# Designing a minibinder against a RelE/ParE family toxin

The target is a type II toxin-antitoxin system RelE/ParE family toxin from Methanosarcinales.

Target sequence: MDIDNILECLTKITIDDLHSTSHFDIRVTQRKNNLIQDANSIKLIILKDKPLGILKQDDKKFKLLYKLNDDYDLVVIISSSSNNPNLNSFNLVTYFIETSNKRKREE

Starting binder sequence: QSLLEMQYFKQADEYERLYNEYMDLYNNPAASGLSEKEVEAALKRAKAAYNASLDKLYAIVEALENQ

Backbone model:
């Protein structure tokens, strides 16, 4: 799946198309950062917000970058469940929060 | 928790640690005290390490999804 296809898919999917394991969910709630409360908050950001950037790591593996506020960004690591671009389902692999000055350097 | 589940938590934290080490060096190489050439080599090693850690994390998640 290329970057243009994943952008289009992200605009069309519903919350049921974003899958997270119980382990991902537990990690989100156990983190000491108060900017993200639970996995559902991450899924809603993916559904509602335009990513600041997408890095394709291979045909199924993507790093998504979203703005949280002026100081912090959300990084989400996802995988596609299928190579078929008509099957719009993604697994949430991990996440973390980084300071926004990091994205300026990585560009 | 199974062994694989414990591996997920460890690997997710390890990936974040390695990513942060890379980004700290990338954003502020002067704090390292390394020469410009040493910084370039350290960045290559750090990036390779966090990418390898990410590959391990993907494999763990795939294995968990297949349980």
């Amino acid at each position: 799946m290329d970057i243009d296809n994943i952008l289009e898919c992200l605009t069309k999917i519903t919350i049921d198309d974003l899958h997270s394991t119980s382990h991902f969910d537990i990690r989100v709630t156990q983190r000491k950062n108060n900017l993200i409360q639970d996995a559902n908050s991450i899924k809603l950001i993916i559904l509602k917000d335009k990513p600041l950037g997408i890095l394709k790591q291979d045909d199924k593996k993507f790093k998504l970058l979203y703005k949280l506020n002026d100081d912090y960004d959300l990084v989400v690591i996802i995988s596609s469940s299928s190579n078929n671009p008509n099957l719009n389902s993604f697994n949430l692999v991990t996440y973390f929060i980084e300071t926004s000055n990091k994205r300026k350097r990585e560009e | 928790q199974s062994l694989l589940e414990m591996q997920y938590f460890k690997q997710a934290d390890e990936y974040e640690r390695l990513y942060n080490e890379y980004m700290d060096l990338y954003n502020n190489p002067a704090a390292s005290g390394l020469s410009e050439k040493e910084v370039e080599a350290a960045l290559k090693r750090a990036k390779a390490a966090y990418n390898a850690s990410l590959d391990k994390l993907y494999a763990i998640v795939e294995a968990l999804e297949n349980q």

Every structure and every verdict on binding here comes from computation, not measurement.

## What happens with proline in place of the binder's Glu5, leucine in place of Tyr8, glutamine in place of Glu16 and valine in place of Tyr26?

Prediction: The modelled interaction gets weaker than in the starting design, which remains the running best. The edited binder cannot be placed reliably. All four positions lie in its first helix, where Glu5 and Tyr8 met target His23, Glu16 formed salt bridges with target Arg27 and Arg31, and Tyr26 met target Arg105. Lost charge, lost aromatic surface or a helix-disrupting proline could each contribute.

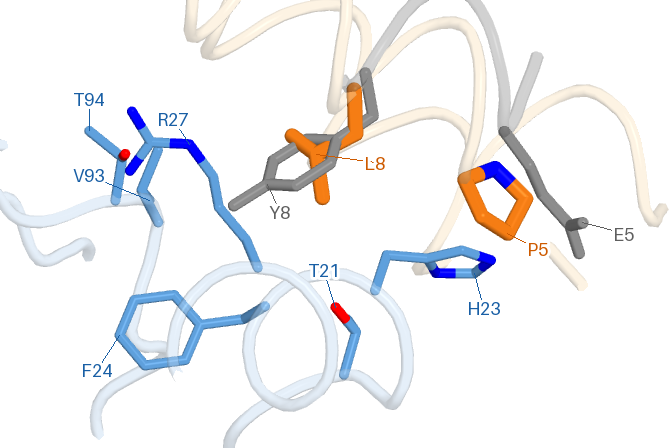
Leucine in place of Tyr8 and proline in place of Glu5, laid onto the earlier pose near target His23, Phe24 and Arg27, with old side chains gray, new ones orange and target residues blue. These views use one predicted model apiece and draw its polar contacts as dashes; the text counts only contacts that most of the models share.

## How does isoleucine in place of Tyr15 fare?

Prediction: Predicted binding is about the same, and the edit is dropped. From the first helix, tyrosine lay against target Ile77, Thr94 and Phe96, whereas isoleucine only grazes Phe96. Binder Leu54 now reaches target Ile77, which may compensate.

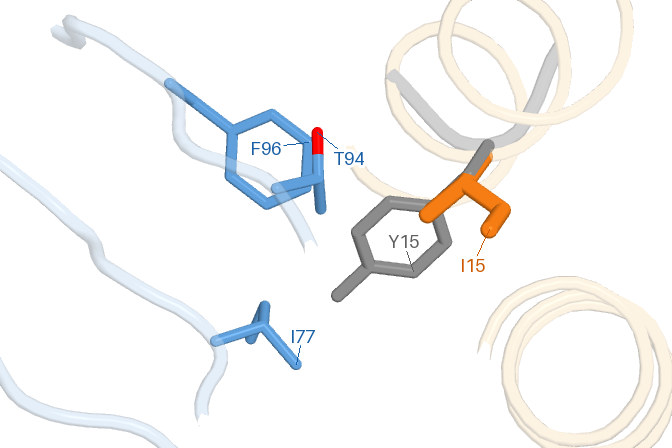
Isoleucine in place of Tyr15, with target Ile77, Thr94 and Phe96.

## What about arginine in place of Glu5, leucine in place of Tyr8, glycine in place of Ala12 and lysine in place of Leu64?

Prediction: This design comes out behind in the prediction and is discarded. Its position on the target is uncertain. Glu5, Tyr8 and the second helix's Leu64 all touched target His23, while Ala12 touched target Arg27. New positive charges may suit this area poorly, and glycine may loosen the helix.

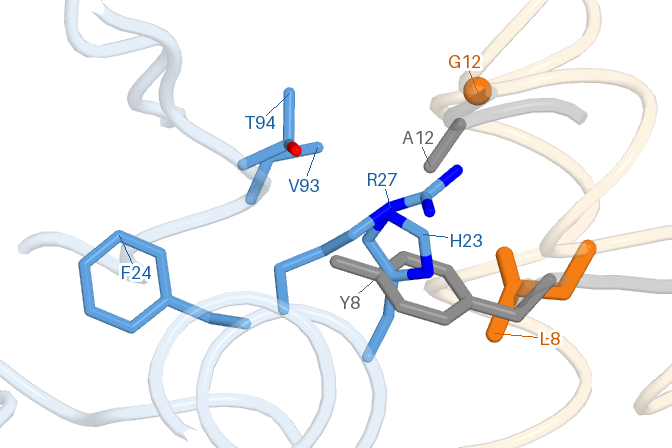
Leucine in place of Tyr8 and glycine in place of Ala12, with target His23, Phe24 and Arg27.

## What follows from aspartate in place of Glu5, leucine in place of Ala12, asparagine in place of Asp13 and asparagine in place of Tyr15?

Prediction: These first-helix edits are predicted to impair binding, so the starting design stays. No dependable bound arrangement emerges. Asparagine cannot reproduce Asp13's salt bridges to target Arg27 and Arg31, or Tyr15's broad cover of target Ile77 and Phe96, though neither loss is isolated.

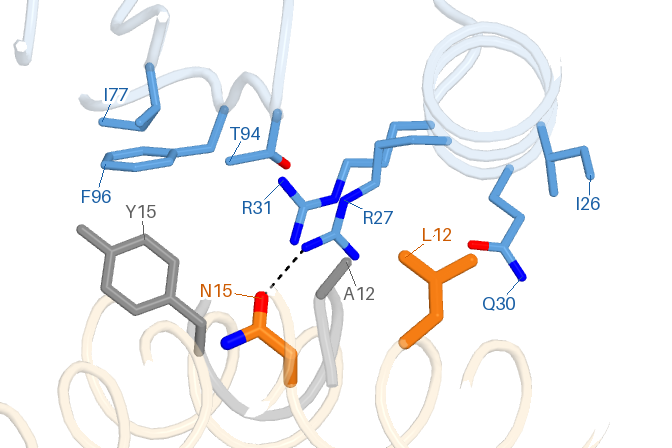
Leucine in place of Ala12 and asparagine in place of Tyr15, with target Arg27, Ile77 and Phe96.

## What is the effect of phenylalanine in place of Glu16, threonine in place of Asn27, glutamine in place of Pro29 and histidine in place of Leu54?

Prediction: The design is expected to be a weaker binder and is set aside. How it would dock is unclear. Asn27 touched target Lys102, Leu54 touched target Gln57, and Pro29, in a loop, had no lasting partner. Removing Glu16's charge beside target Arg27 and Arg31 is one plausible cause.

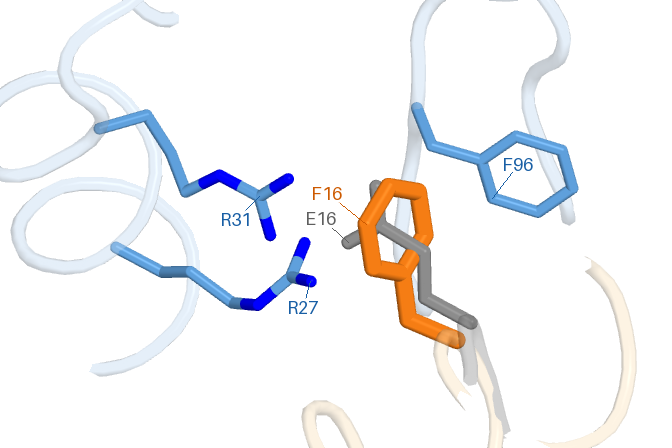
Phenylalanine in place of Glu16, laid onto the earlier pose near target Arg27, Arg31 and Phe96.

## What does phenylalanine in place of Val61 do?

Prediction: The modelled interaction gets much stronger, and this design becomes the running best. From the second helix, valine reached only target Val93. Phenylalanine keeps that contact and adds target Thr21, His23, Asn91 and Leu92. The ring probably fills space that valine left empty, outweighing a few losses along the first helix, including binder Glu5's hydrogen bond to target His23.

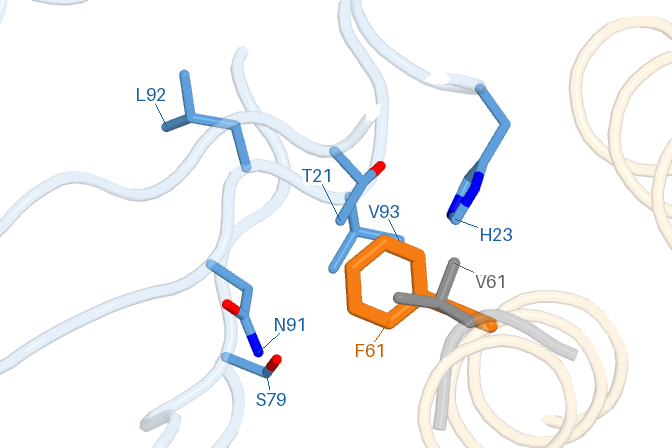
Phenylalanine in place of Val61, with target Thr21, His23, Asn91, Leu92 and Val93.

## What about serine in place of Asn20, arginine in place of Tyr26, phenylalanine in place of Tyr58 and valine in place of Phe61?

Prediction: Predicted binding is weaker, and the running best stands. Ser20 still hydrogen-bonds to target Lys102, and Phe58 keeps tyrosine's packing but not its hydrogen bond. Arg26 gives up target Arg105 and Glu106. Val61 merely brushes target His23 and Val93, and undoing the previous gain probably explains much of the decline.

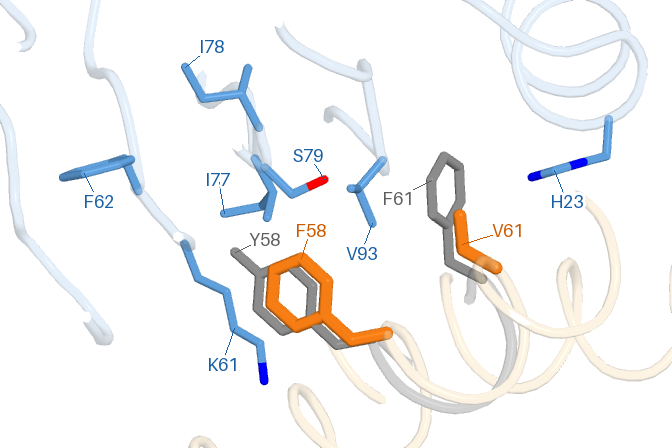
Phenylalanine in place of Tyr58 and valine in place of Phe61, with target His23, Lys61, Ile77 and Val93.

## How does isoleucine in place of Ala12 compare?

Prediction: It comes out behind in the prediction, so alanine stays. Isoleucine keeps target Arg27 and adds target Thr94, but its neighbours shift. Binder Glu16 loses its salt bridge to target Arg27, binder Phe9 leaves target His23, and binder Leu57 leaves target Thr94. The branched side chain seems to crowd this part of the first helix.

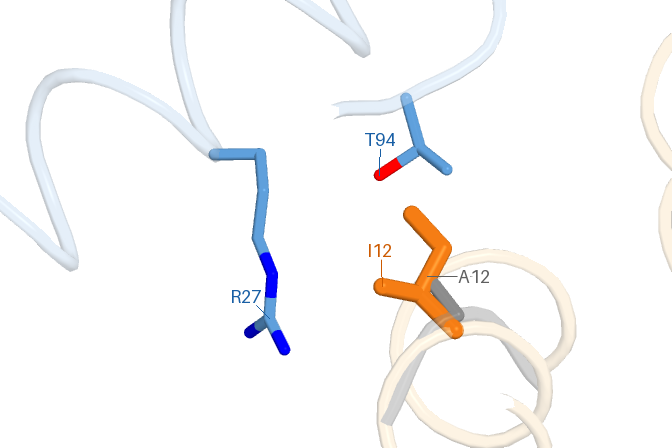
Isoleucine in place of Ala12, with target Arg27 and Thr94.

## What happens with phenylalanine in place of Tyr58 alone?

Prediction: The modelled interaction is essentially unchanged, and the edit is not kept. This second-helix ring still rests against target Lys61, Ile77, Ser79 and Val93. The hydroxyl's hydrogen bond to the backbone of target Ile78 disappears, so it appears dispensable.

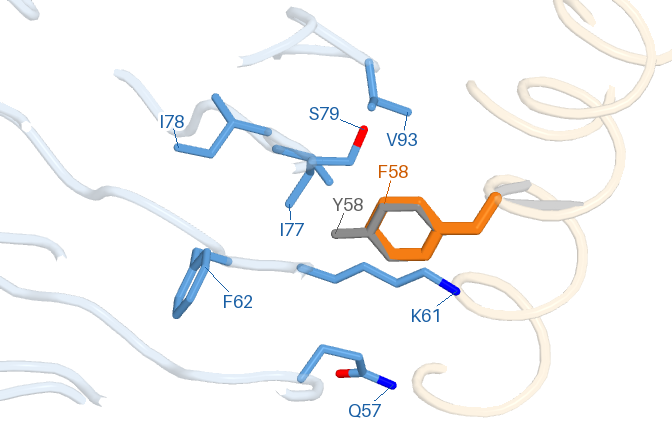
Phenylalanine in place of Tyr58, with target Lys61, Ile77, Ile78, Ser79 and Val93.

## What does asparagine in place of Tyr8 do?

Prediction: The edit is predicted to impair binding, and tyrosine stays. Tyr8 lay against target His23 and Arg27 and hydrogen-bonded to the backbone of target Val93. The shorter asparagine retains only His23. Binder Phe9 also loses target Arg27, and binder Phe61 loses target Leu92, suggesting that tyrosine helps seat both helices.

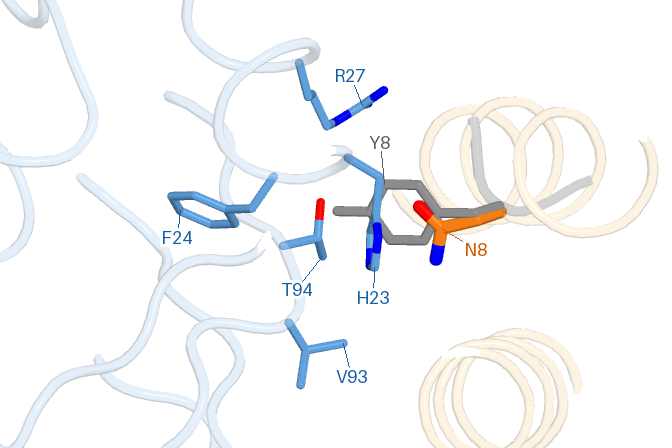
Asparagine in place of Tyr8, with target His23, Arg27 and Val93.

## How does histidine in place of Asn27 fare?

Prediction: It comes out about level and is not adopted. At the end of the first helix, asparagine touched target Arg105. Histidine instead touches target Lys102 and hydrogen-bonds to its backbone, apparently an even trade along the target's tail.

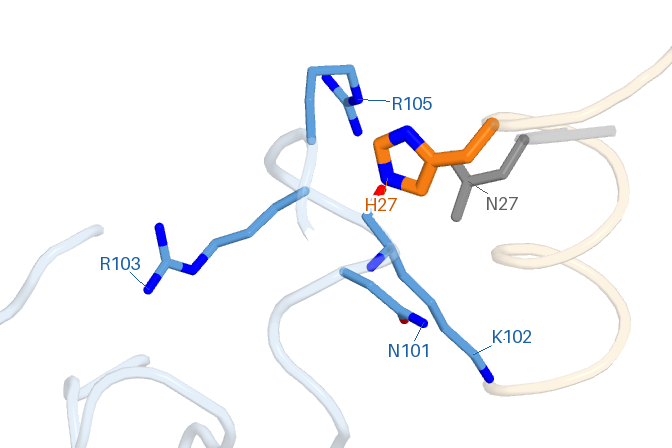
Histidine in place of Asn27, with target Lys102 and Arg105.

## What follows from aspartate in place of Asn20, lysine in place of Tyr26, phenylalanine in place of Tyr50 and leucine in place of Tyr58?

Prediction: The modelled interaction gets weaker, leaving the running best unchanged. Asp20 forms a salt bridge with target Lys102 but sits near the like-charged target Glu98. Lys26 loses target Arg105 and Glu106, and Phe50 loses a faint touch on target Lys63. Leu58 keeps target Lys61 and Val93 but loses Ile77, Ile78 and Ser79. Repulsion and thinner packing may both matter.

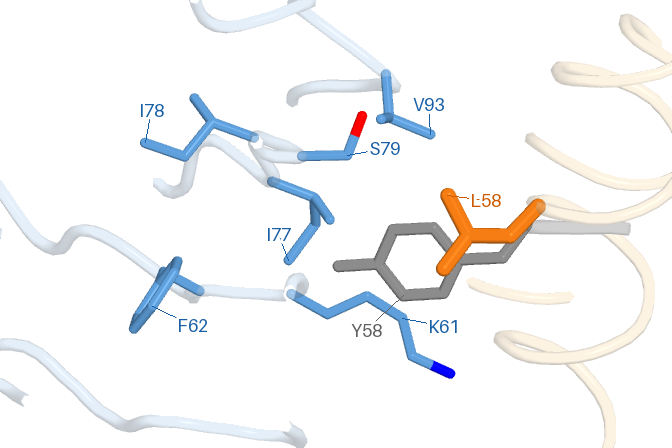
Leucine in place of Tyr58, with target Lys61, Ile77, Ser79 and Val93.

## What about methionine in place of Gln1, leucine in place of Phe9, valine in place of Leu57 and phenylalanine in place of Tyr58?

Prediction: This design is expected to be a stronger binder, and all four edits enter the running best. The terminal Met1 grazes target Gln30. Leu9 keeps target Ile26 and Arg27 but leaves His23. Val57 keeps target Thr94 but leaves Val93, and Phe58 lets go of target Ile78 and Ser79. Binder Leu54 gains target Ile77. Smaller side chains may let the helices settle better, but the contacts give no clear explanation.

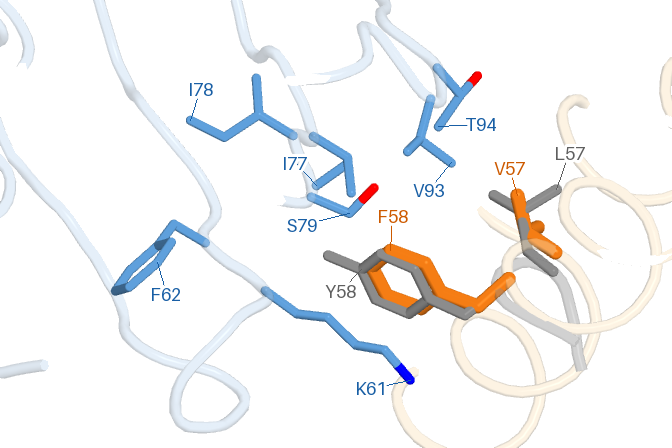
Phenylalanine in place of Tyr58 and valine in place of Leu57, with target Lys61, Ile77, Val93 and Thr94.

## What is the effect of methionine in place of Leu9, alanine in place of Tyr15, histidine in place of Asn51 and leucine in place of Phe61?

Prediction: Predicted binding is weaker, and none of the edits is kept. Met9 adds target His23, and His51 sits more firmly against target Gln57. However, Ala15 loses target Ile77, and Leu61 holds only target Thr21 and Val93, giving up His23, Asn91 and Leu92. Removing the two rings probably costs more than the additions return.

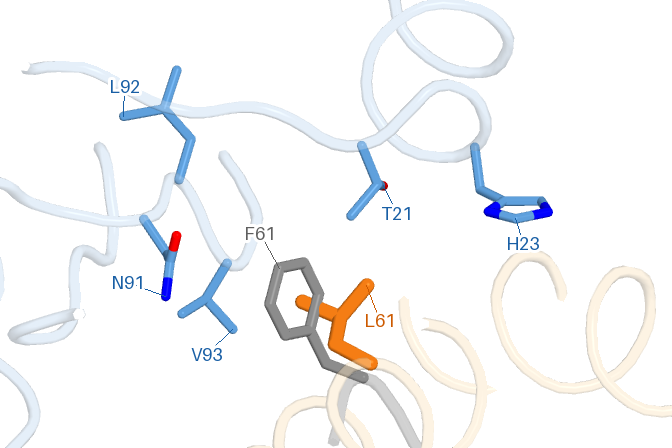
Leucine in place of Phe61, with target Thr21, His23, Asn91, Leu92 and Val93.

## What happens with methionine in place of Leu9, glutamate in place of Asp13, aspartate in place of Glu16 and methionine in place of Leu54?

Prediction: The design comes out far behind in the prediction and is discarded. It finds no trustworthy placement. Both acids keep their charge but change length, which may spoil their salt bridges with target Arg27 and Arg31. The methionines could also disturb packing, since Leu9 met target Ile26 and Arg27, and Leu54 met target Gln57 and Ile77.

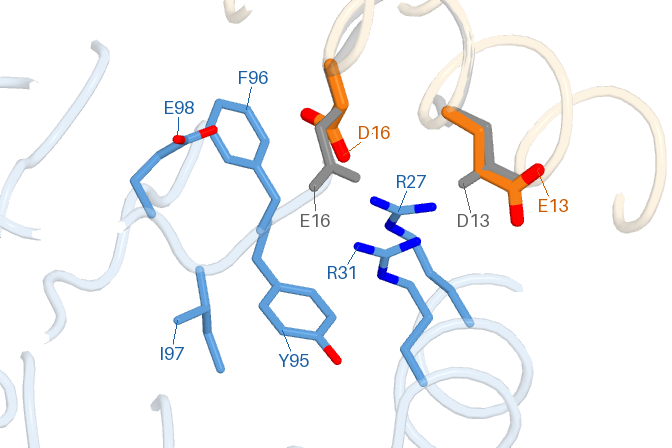
Aspartate in place of Glu16 and glutamate in place of Asp13, laid onto the earlier pose near target Arg27, Arg31 and Phe96.

## What does lysine in place of Tyr50 do?

Prediction: The edit is predicted to improve binding and joins the running best. Neither side chain at this second-helix position holds a steady target contact, so the effect may be indirect. Binder Tyr19 gains a hydrogen bond to target Lys63 and binder Tyr22 reaches target Glu106, while binder Met23 and Asn27 leave target Lys102.

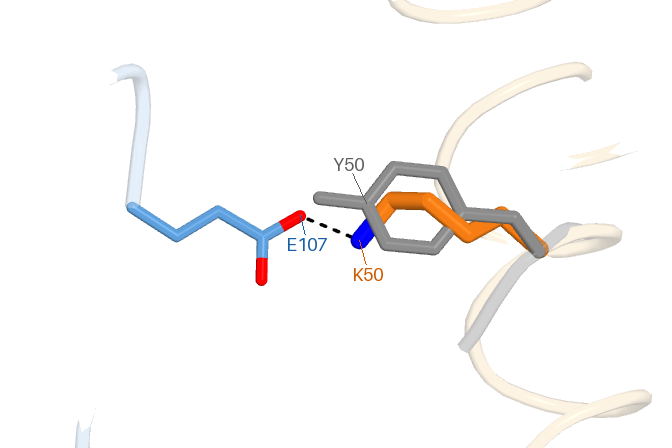
Lysine in place of Tyr50, with target Glu107.

## How does glutamate in place of Asn20 compare?

Prediction: Predicted binding hardly changes, so asparagine stays. Its hydrogen bond from the first helix to target Lys102 becomes a salt bridge. Charge pairs exposed to water often add little, which may be the case here.

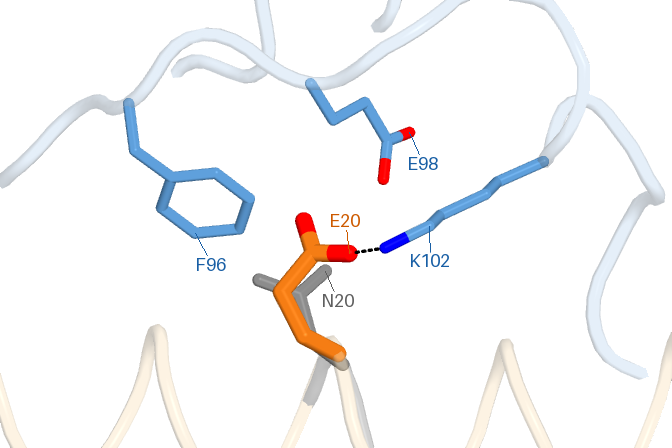
Glutamate in place of Asn20, with target Phe96, Glu98 and Lys102.

## What about aspartate in place of Glu62?

Prediction: The modelled interaction stays much the same, and the edit is dropped. From the second helix, glutamate only skimmed target Lys61, and the shorter aspartate has no regular partner. That contact seems to contribute little.

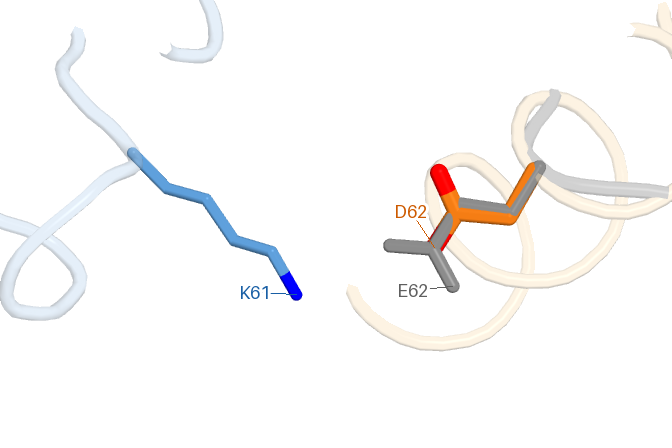
Aspartate in place of Glu62, with target Lys61.

## How does methionine in place of Tyr19 fare?

Prediction: The design is expected to be a weaker binder, so tyrosine stays. From the first helix, Tyr19 lay against target Lys63, Phe96 and Glu98 and hydrogen-bonded to Lys63. Methionine keeps only Phe96. This mixed polar and nonpolar patch seems to suit a ring tipped with a hydroxyl.

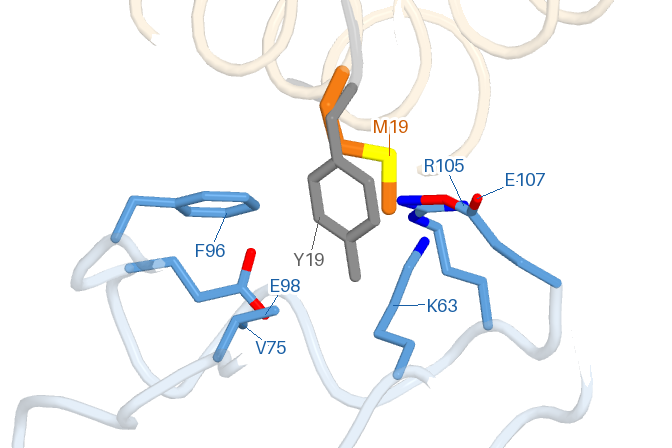
Methionine in place of Tyr19, with target Lys63, Phe96 and Glu98.

## Which design is best overall?

The best is the design that introduces Lys50 and also carries the Met1, Leu9, Val57, Phe58 and Phe61 edits. Its predicted binding is far stronger than the starting design's, and its interface is modelled with confidence.

Final binder sequence: MSLLEMQYLKQADEYERLYNEYMDLYNNPAASGLSEKEVEAALKRAKAAKNASLDKVFAIFEALENQ

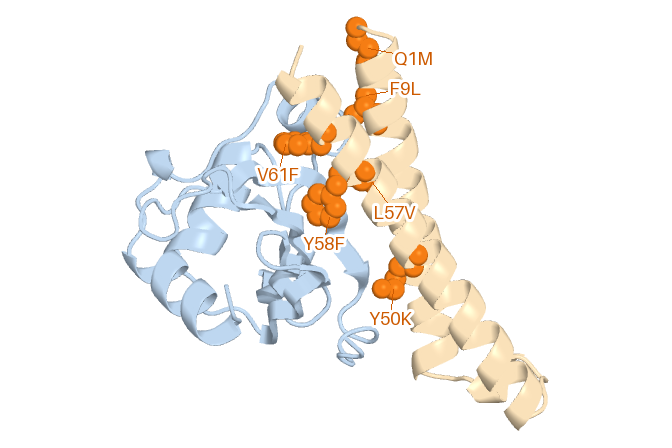
The whole final complex, with the target pale blue, the binder pale orange and side chains that differ from the start as orange spheres.

## What does this target want from a binder?

The predictions favor a large aromatic side chain at binder position 61, spanning target Thr21, His23 and Asn91 to Val93. They also favor tyrosines that both pack and hydrogen-bond: Tyr8 by target His23, Arg27 and Val93, and Tyr19 by target Lys63 and Phe96. Position 58 accepts either tyrosine or phenylalanine, and position 15 tolerates isoleucine.

Facing target Arg27 and Arg31, the predictions favor keeping binder Asp13 and Glu16. Every design that alters either falls behind, even with charge preserved, although always alongside other edits. Lysine is preferred over tyrosine at position 50, without a direct contact to explain it.

The predictions argue against branched bulk at position 12 and against replacing the rings at 8, 19 and 61 with smaller side chains. New polar contacts to target Lys102 from positions 20 and 27 bring no clear predicted gain.